Refining a nanobody against a bacterial CPXCG motif protein

The nanobody covers a patch of strands and adjoining loops on its target, a bacterial CPXCG motif-containing cysteine-rich protein. This surface mixes aromatic side chains with acidic and basic ones. Nothing here is measured: every structure and outcome is a computed prediction.

Target: MSDDLQFESFEDAQFEKHFKCPYCHEKISMVLDISEPGRQYYVEDCEVCCKPIQISYSSDQGKLVDFFAQTI

Starting nanobody: QVQLQESGGGLVQAGGSLRLSCAASGQTSSIHAMGWFRQAPGKEREFVALIYLSSGYTYYADSVQGRFTISRDNAETTVYLQMNSLKPEDTAVYYCAATDDSDFYSEVDLDYWGQGTQVTVSS

A model of the two together, with the target as the first chain:
Amino acid sequence: MSDDLQFESFEDAQFEKHFKCPYCHEKISMVLDISEPGRQYYVEDCEVCCKPIQISYSSDQGKLVDFFAQTI
Amino acid sequence: QVQLQESGGGLVQAGGSLRLSCAASGQTSSIHAMGWFRQAPGKEREFVALIYLSSGYTYYADSVQGRFTISRDNAETTVYLQMNSLKPEDTAVYYCAATDDSDFYSEVDLDYWGQGTQVTVSS
Repeated sequence: MSDDLQFESFEDAQFEKHFKCPYCHEKISMVLDISEPGRQYYVEDCEVCCKPIQISYSSDQGKLVDFFAQTI
Repeated sequence: QVQLQESGGGLVQAGGSLRLSCAASGQTSSIHAMGWFRQAPGKEREFVALIYLSSGYTYYADSVQGRFTISRDNAETTVYLQMNSLKPEDTAVYYCAATDDSDFYSEVDLDYWGQGTQVTVSS
């Protein structure tokens, strides 16, 4: 018997943000979670210079708002 | 279309306070964020503080966190930088900056800059 459960197609609430690293100014990107409303912040390293970047943003109605990347 | 004018700079003793103002004029309804940057002689310009005008959310450089406060006057599209517990290393030309770019993310994308105001902190 096939266990043919309903597959719900869940779109990832992820947004790829492109920006210049505040340390080295190289164009980089990060994948951000916009599924949870409210203010998010955490630290991710630059993919080029490896220095830690403080990432801050909000999700408002599924849109990325108030994004800021700053040095620590 | 957007002009920025700083005021409030001057000479102050270490431990003192100073308040900078930046008035925006022109097409100010399009401004998404305003902030302050500074440049000491022989050094690169560095970020100080930023406020998003719609949300009111603020960001600070680590070197000024807890001592400086950015704020705004909603009616006039004016931002302020209250600088407390000033140190000689805060000596710099302070620039107001703004962006109407909704993709703004760091100092490298600001579109409008003021002329700067000198802040000198004596020991």

Numbering is sequential along each chain and follows no antibody scheme. At the start, the binder's framework and CDR2 meet target R39, S56, D66, F67, F68 and Q70, while CDR3 reaches target K20, H25 and F67. Each step makes one or more swaps in the parent, the best design so far, and is compared with it.

1. S55Q lengthens a CDR2 serine that hydrogen-bonds to target D66, and D103N neutralizes a CDR3 aspartate that grazes target K17. Would the pair change predicted binding? Result: yes, it is weaker, and the parent stays. The variant has no reliable placement on the target. Glutamine may be too long for the serine's bond, but either swap could be responsible.

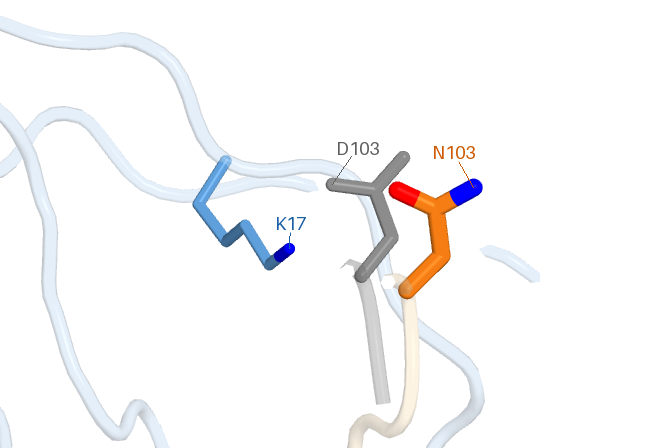
D103N beside target K17, with the old side chain gray, the new one orange and target residues blue. Throughout, dashed lines are the polar contacts of just the one model drawn; the description keeps to bonds found in a majority of the models.

2. F104W enlarges a CDR3 ring that has no steady contact with the target. Is this version predicted to be a better binder? Result: no, the two are on par, and the parent stays. The tryptophan rests against target F68, so there seems to be room for it, but the added contact brings no evident benefit.

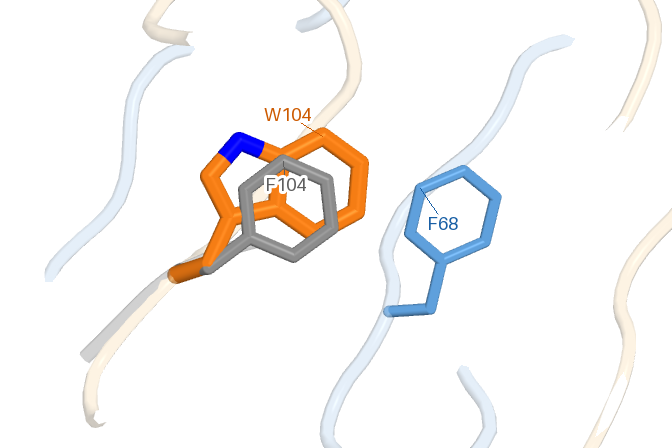
F104W beside target F68.

3. S55Y puts a large ring in place of the CDR2 serine bonded to target D66. Does it strengthen the modelled hold? Result: no, predicted binding gets weaker, and the swap is dropped. How the variant sits is uncertain. Together with step 1, this suggests that binder position 55 needs a short side chain to present its hydrogen bond.

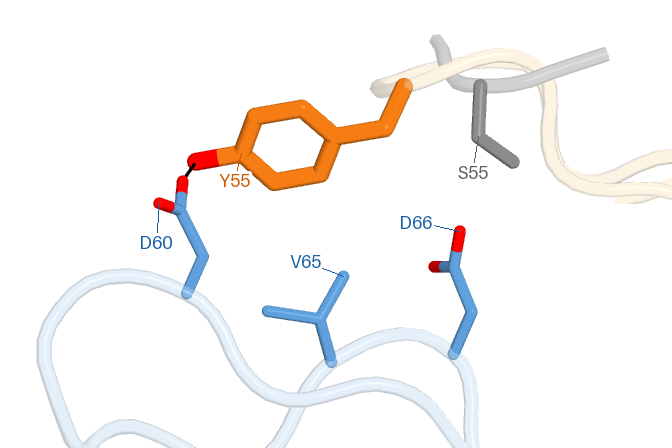
S55Y with target D60, V65 and D66.

4. Y57R and Y59D replace two CDR2 tyrosines with opposite charges. Binder Y57 lies against target R39, while Y59 hydrogen-bonds to target R39 and the D66 backbone and touches S56 and F68. Does the pair sort as stronger, weaker or unchanged in predicted binding? Result: stronger, and this becomes the parent. Binder R57 forms salt bridges with target D60 and D66 and a hydrogen bond to S58. Binder D59 forms a salt bridge with target R39, hydrogen-bonds to S56 and still touches F68. Elsewhere, binder F47 gains target Q70, while Y52 loses its bond to the target F67 backbone and V108 leaves target H25. Matched charges probably explain the gain, with D59 perhaps offsetting the closeness of R57 to the positive target R39. Neither swap is tested alone.

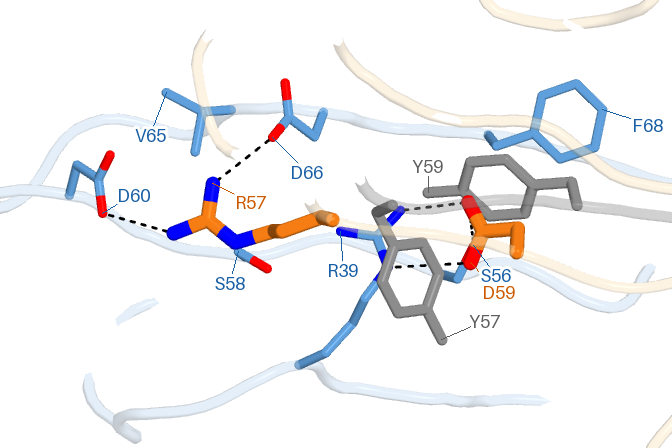
Y57R and Y59D with target R39, S56, S58, D60, D66 and F68.

5. Y52D replaces a CDR2 tyrosine that leans on target D66 and bonds to its backbone. D59N removes the charge paired with target R39. What do they do to the predicted strength of the complex? Result: they weaken it greatly, and both are discarded. No dependable pose emerges. An acid beside target D66 would be repelled, and asparagine cannot form the salt bridge, so both may contribute.

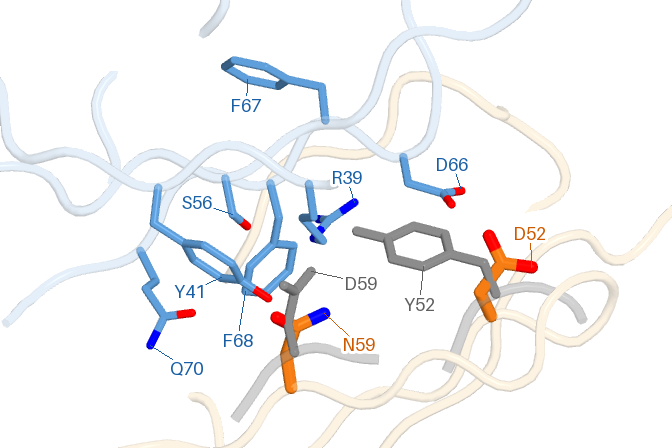
Y52D and D59N with target R39, S56, D66 and F68.

6. S106A removes the hydroxyl from a CDR3 serine that only brushes target F68 and A69. Is it positive, negative or null for predicted affinity? Result: null, most likely, so the parent stays. Alanine makes the same faint contacts, and binder Y105 gains a hydrogen bond to the target K20 backbone. The serine hydroxyl appears to matter little.

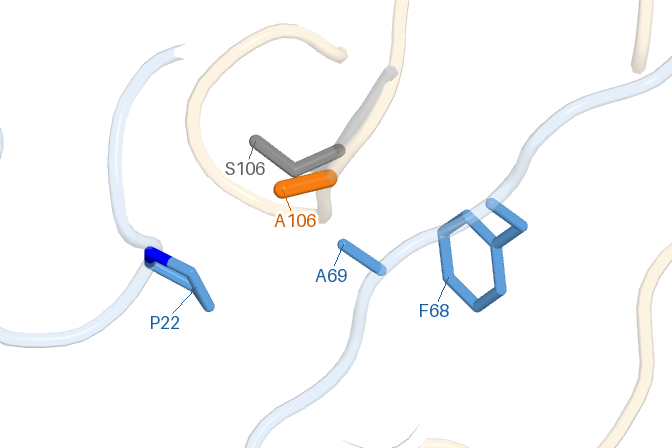
S106A with target P22, F68 and A69.

7. L50D puts an acid in place of the CDR2 leucine resting on target F68. R57K changes the arginine that engages target S58, D60 and D66. Would predicted binding differ from the parent's? Result: yes, it is far weaker, and the parent is kept. The modelling finds no trustworthy arrangement. Burying a charge against a ring is probably costly, and lysine offers fewer hydrogen bonds than arginine, but the effects cannot be separated.

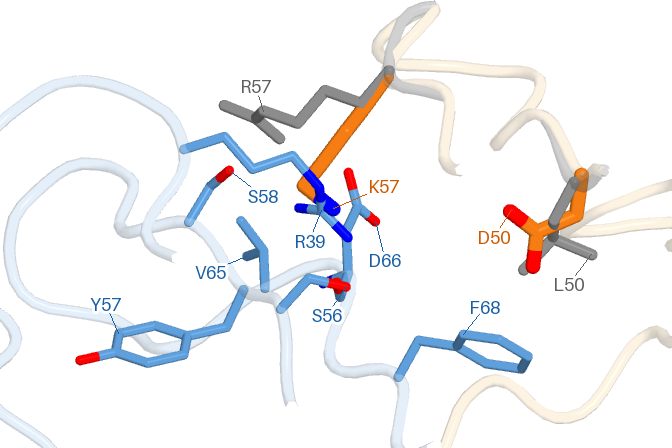
L50D and R57K overlaid on the earlier pose, with target R39, S58, D66 and F68.

8. L50V shortens the leucine on target F68. Y105R replaces a CDR3 tyrosine that lies against target F19, K20 and F67 and makes a backbone hydrogen bond with A69. Is this a better binder in the model? Result: no, a far poorer one, and it is set aside. Its position on the target is unresolved. Valine may fall short of the ring, and arginine may be repelled by target K17 and K20.

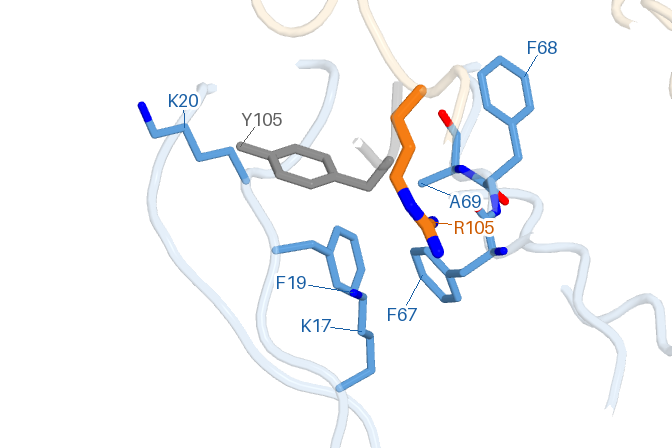
Y105R overlaid on the earlier pose, with target K17, F19, K20 and F67.

9. R57Y returns the starting tyrosine to the CDR2 position paired with target D60 and D66. E107D shortens a CDR3 glutamate that skims target F68. Do they strengthen the predicted hold? Result: no, it gets much weaker, and the parent stays. No convincing complex forms in the model. Losing the arginine's salt bridges is a plausible cause, though E107D may share the blame.

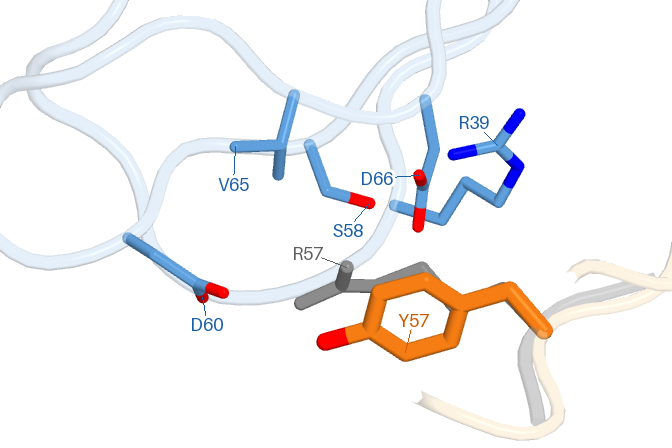
R57Y overlaid on the earlier pose, with target R39, S58, D60 and D66.

10. Y52H puts a smaller ring at the CDR2 contact with target D66, and E107G removes the side chain that skims target F68. Is the predicted binder stronger, weaker or unchanged? Result: far weaker, and neither swap is kept. The variant finds no settled pose. Histidine may lack tyrosine's reach, while glycine may loosen CDR3.

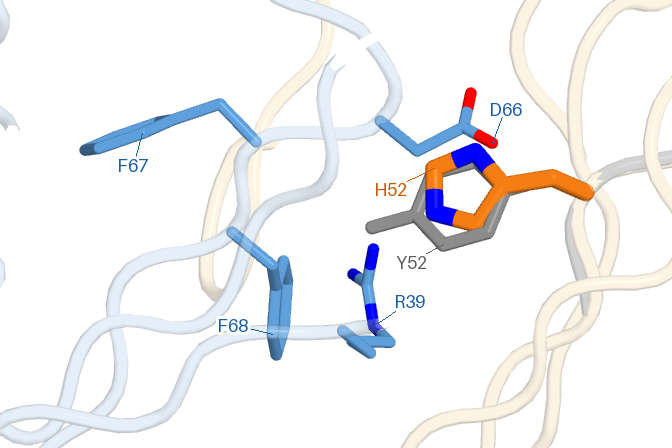
Y52H overlaid on the earlier pose, with target R39, D66, F67 and F68.

11. Y105S removes the CDR3 ring lying on target F19, K20 and F67. S106T adds a methyl group to its neighbor, which brushes target F68 and A69. What happens to the modelled complex? Result: it strengthens, and this is the new parent. Binder S105 gives up target K20 but keeps F19, F67 and the backbone bond with A69. Binder T106 now nestles against target P22 and A69. The ring is evidently dispensable, and the smaller residue may let threonine settle in, although the credit belongs to the pair.

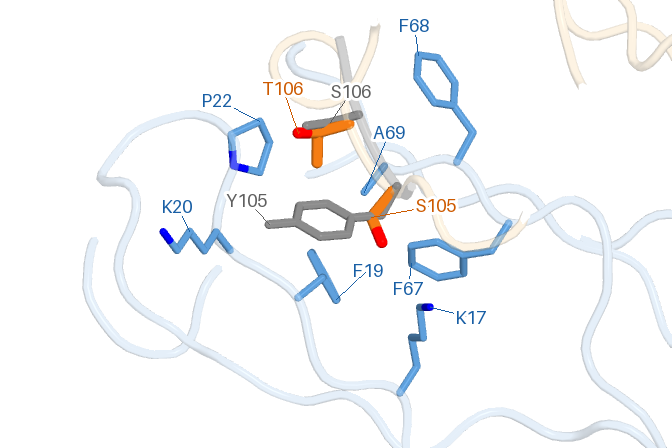
Y105S and S106T with target F19, K20, P22, F67 and A69.

12. R57N and D59N neutralize the CDR2 residues that form salt bridges with target D60 and D66 and with target R39, respectively. Are they positive, negative or null for predicted affinity? Result: negative, most likely, and the parent stays. Binder N57 hydrogen-bonds to target D66, and N59 to target R39 and S56. New bonds reach the target backbone at F67 and A69, and another reaches Q70, but binder Y52 loses its bond to target R39 and T106 leaves target P22. Neutral hydrogen bonds seem enough to preserve a pose without matching the salt bridges.

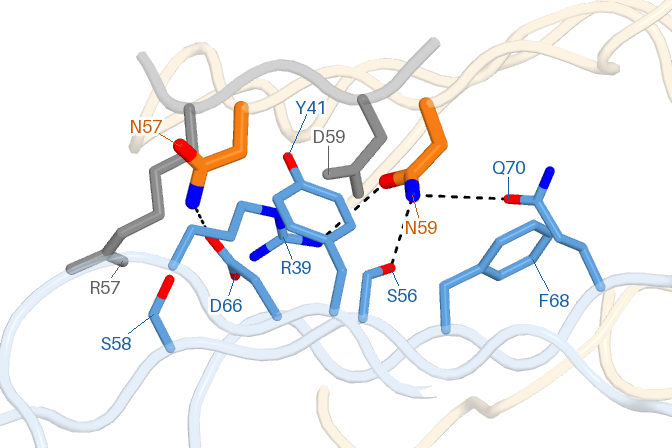
R57N and D59N with target R39, S56, S58 and D66.

13. L50K puts a positive charge in place of the leucine on target F68, and R57V removes the one facing target D60 and D66. Would predicted binding change? Result: yes, it is much weaker, and both swaps are dropped. The binder cannot be placed with confidence. The pair probably spoils both a nonpolar contact and a charged network.

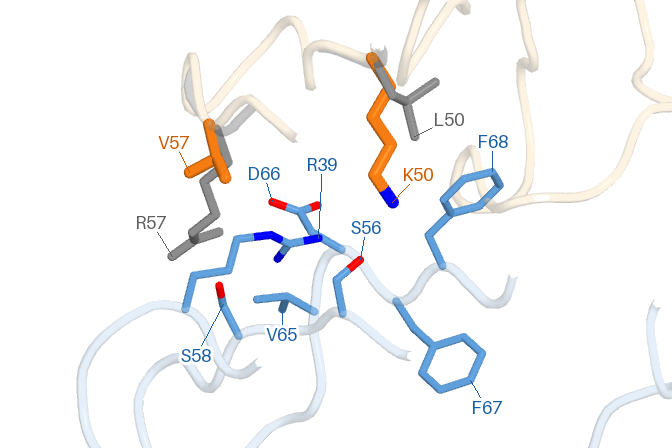
L50K and R57V overlaid on the earlier pose, with target R39, S58, D66 and F68.

14. V108A trims a CDR3 valine that, in this parent, has no steady target contact. Is this version predicted to bind better? Result: yes, it is the better binder and becomes the parent. Alanine makes no steady contact either, so the contacts do not explain the gain. An effect on the loop's shape is one possibility.

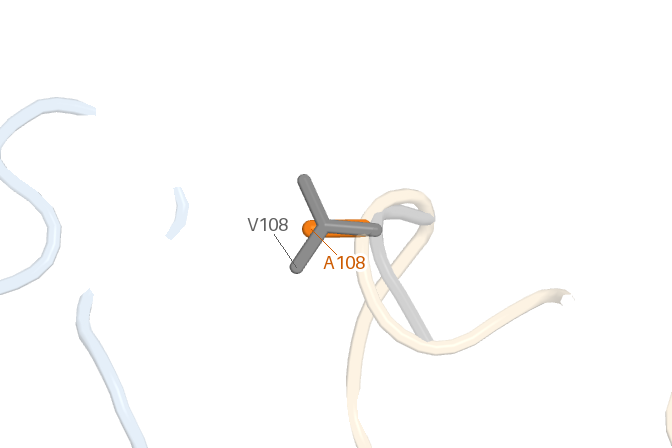
V108A, with no target residue close enough to draw.

15. Y52I replaces the CDR2 tyrosine that now hydrogen-bonds to target R39 and touches D66. S105P replaces the CDR3 serine that touches target F67 and pairs its backbone with A69. Do they strengthen the modelled hold? Result: no, it gets far weaker, and the parent stays. No credible pose remains. Isoleucine has no hydroxyl to offer, and proline constrains the backbone and lacks an amide hydrogen, so either could break a bond.

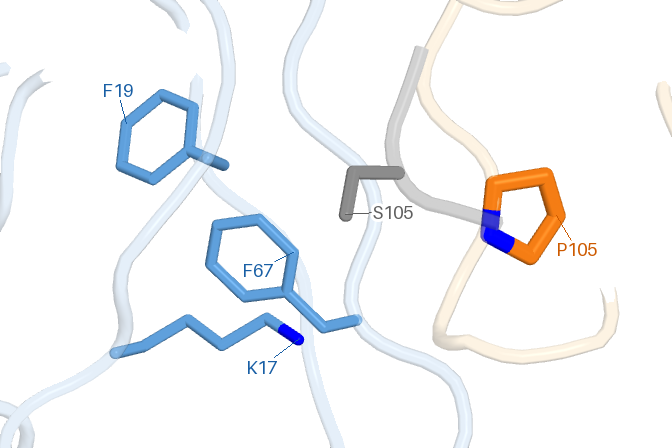
S105P with target K17, F19 and F67.

16. S105D makes the CDR3 contact with target F67 and A69 acidic, and T106S removes a methyl group from the residue against target P22 and A69. Which bin fits the prediction: stronger, weaker or unchanged? Result: much weaker, and the parent is kept. Binder D105 keeps its backbone bond and gains a salt bridge with target K17. Binder S106 bonds to the target K20 backbone but loses the threonine's packing, while E107 and A108 pick up contacts. In CDR2, however, S55 loses its bond to target D66, D59 its bond to target S56, and R57 its packing on target S58. The CDR3 gains may come at the price of shifting CDR2, so a new salt bridge need not mean improvement.

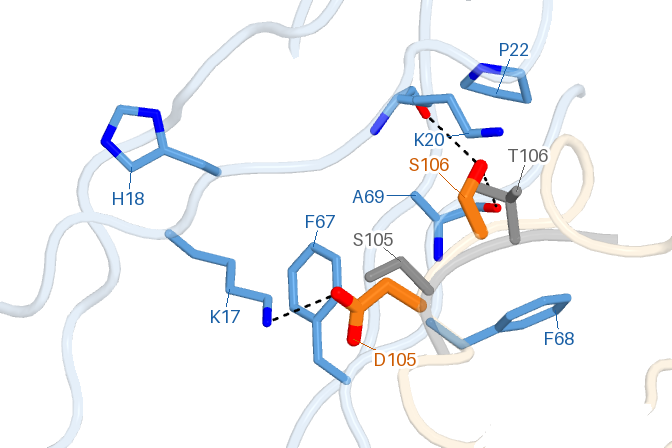
S105D and T106S with target K17, K20, P22, F67 and A69.

17. L50Q replaces the CDR2 leucine on target F68 with a polar residue of similar size. What does it do to the predicted complex? Result: it weakens it sharply, and the parent stays. The pose becomes uncertain. This lone swap points to a need for nonpolar packing, and the earlier aspartate, lysine and valine variants fit a preference for a side chain with leucine's reach as well as its greasiness.

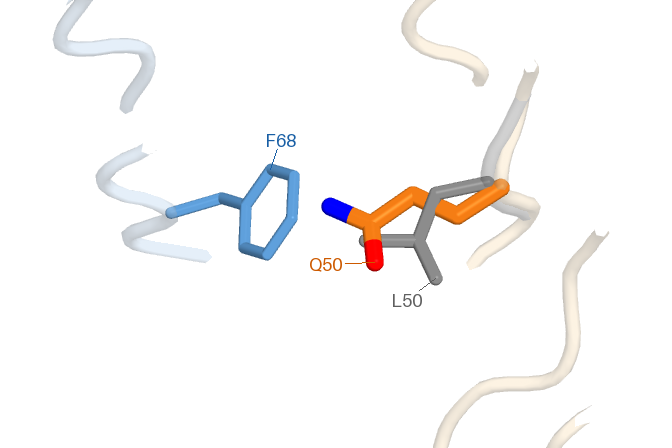
L50Q overlaid on the earlier pose, with target F68.

The best design overall comes from step 14 and carries Y57R, Y59D, Y105S, S106T and V108A. It is predicted to bind far better than the start, with a confidently modelled interface.

Final nanobody: QVQLQESGGGLVQAGGSLRLSCAASGQTSSIHAMGWFRQAPGKEREFVALIYLSSGRTDYADSVQGRFTISRDNAETTVYLQMNSLKPEDTAVYYCAATDDSDFSTEADLDYWGQGTQVTVSS

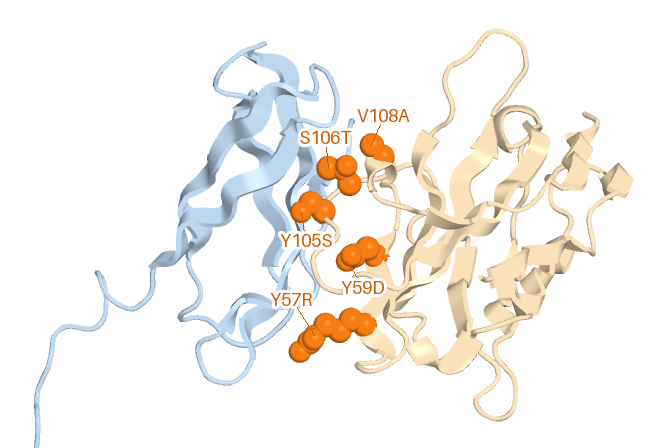
The final complex, with the target pale blue, the binder pale orange and the side chains that differ from the start as orange spheres.

The predictions favor a binder that covers target F68 with nonpolar side chains and matches the charges beside it. Leucine at binder 50 is the clearest requirement, joined on that ring by binder F47, which is never varied, and F104, where tryptophan is on par. In CDR2 they favor arginine at 57 facing target D66 and S58, aspartate at 59 facing target R39 and S56, and a small serine at 55 bonded to target D66. Tyrosine at binder 52 also seems worth keeping, though it is only ever replaced alongside another swap.

In CDR3 the predictions favor serine at 105, with its backbone bonded to target A69, together with threonine at 106 against target P22, and alanine at 108 for reasons the contacts leave open. They argue against polar or charged residues at binder 50, bulk at 55 and neutralizing the 57 and 59 pair. Variants with proline or a charge at 105 also fare poorly, always with a second swap, and extra CDR3 contacts appear not to make up for bonds lost in CDR2.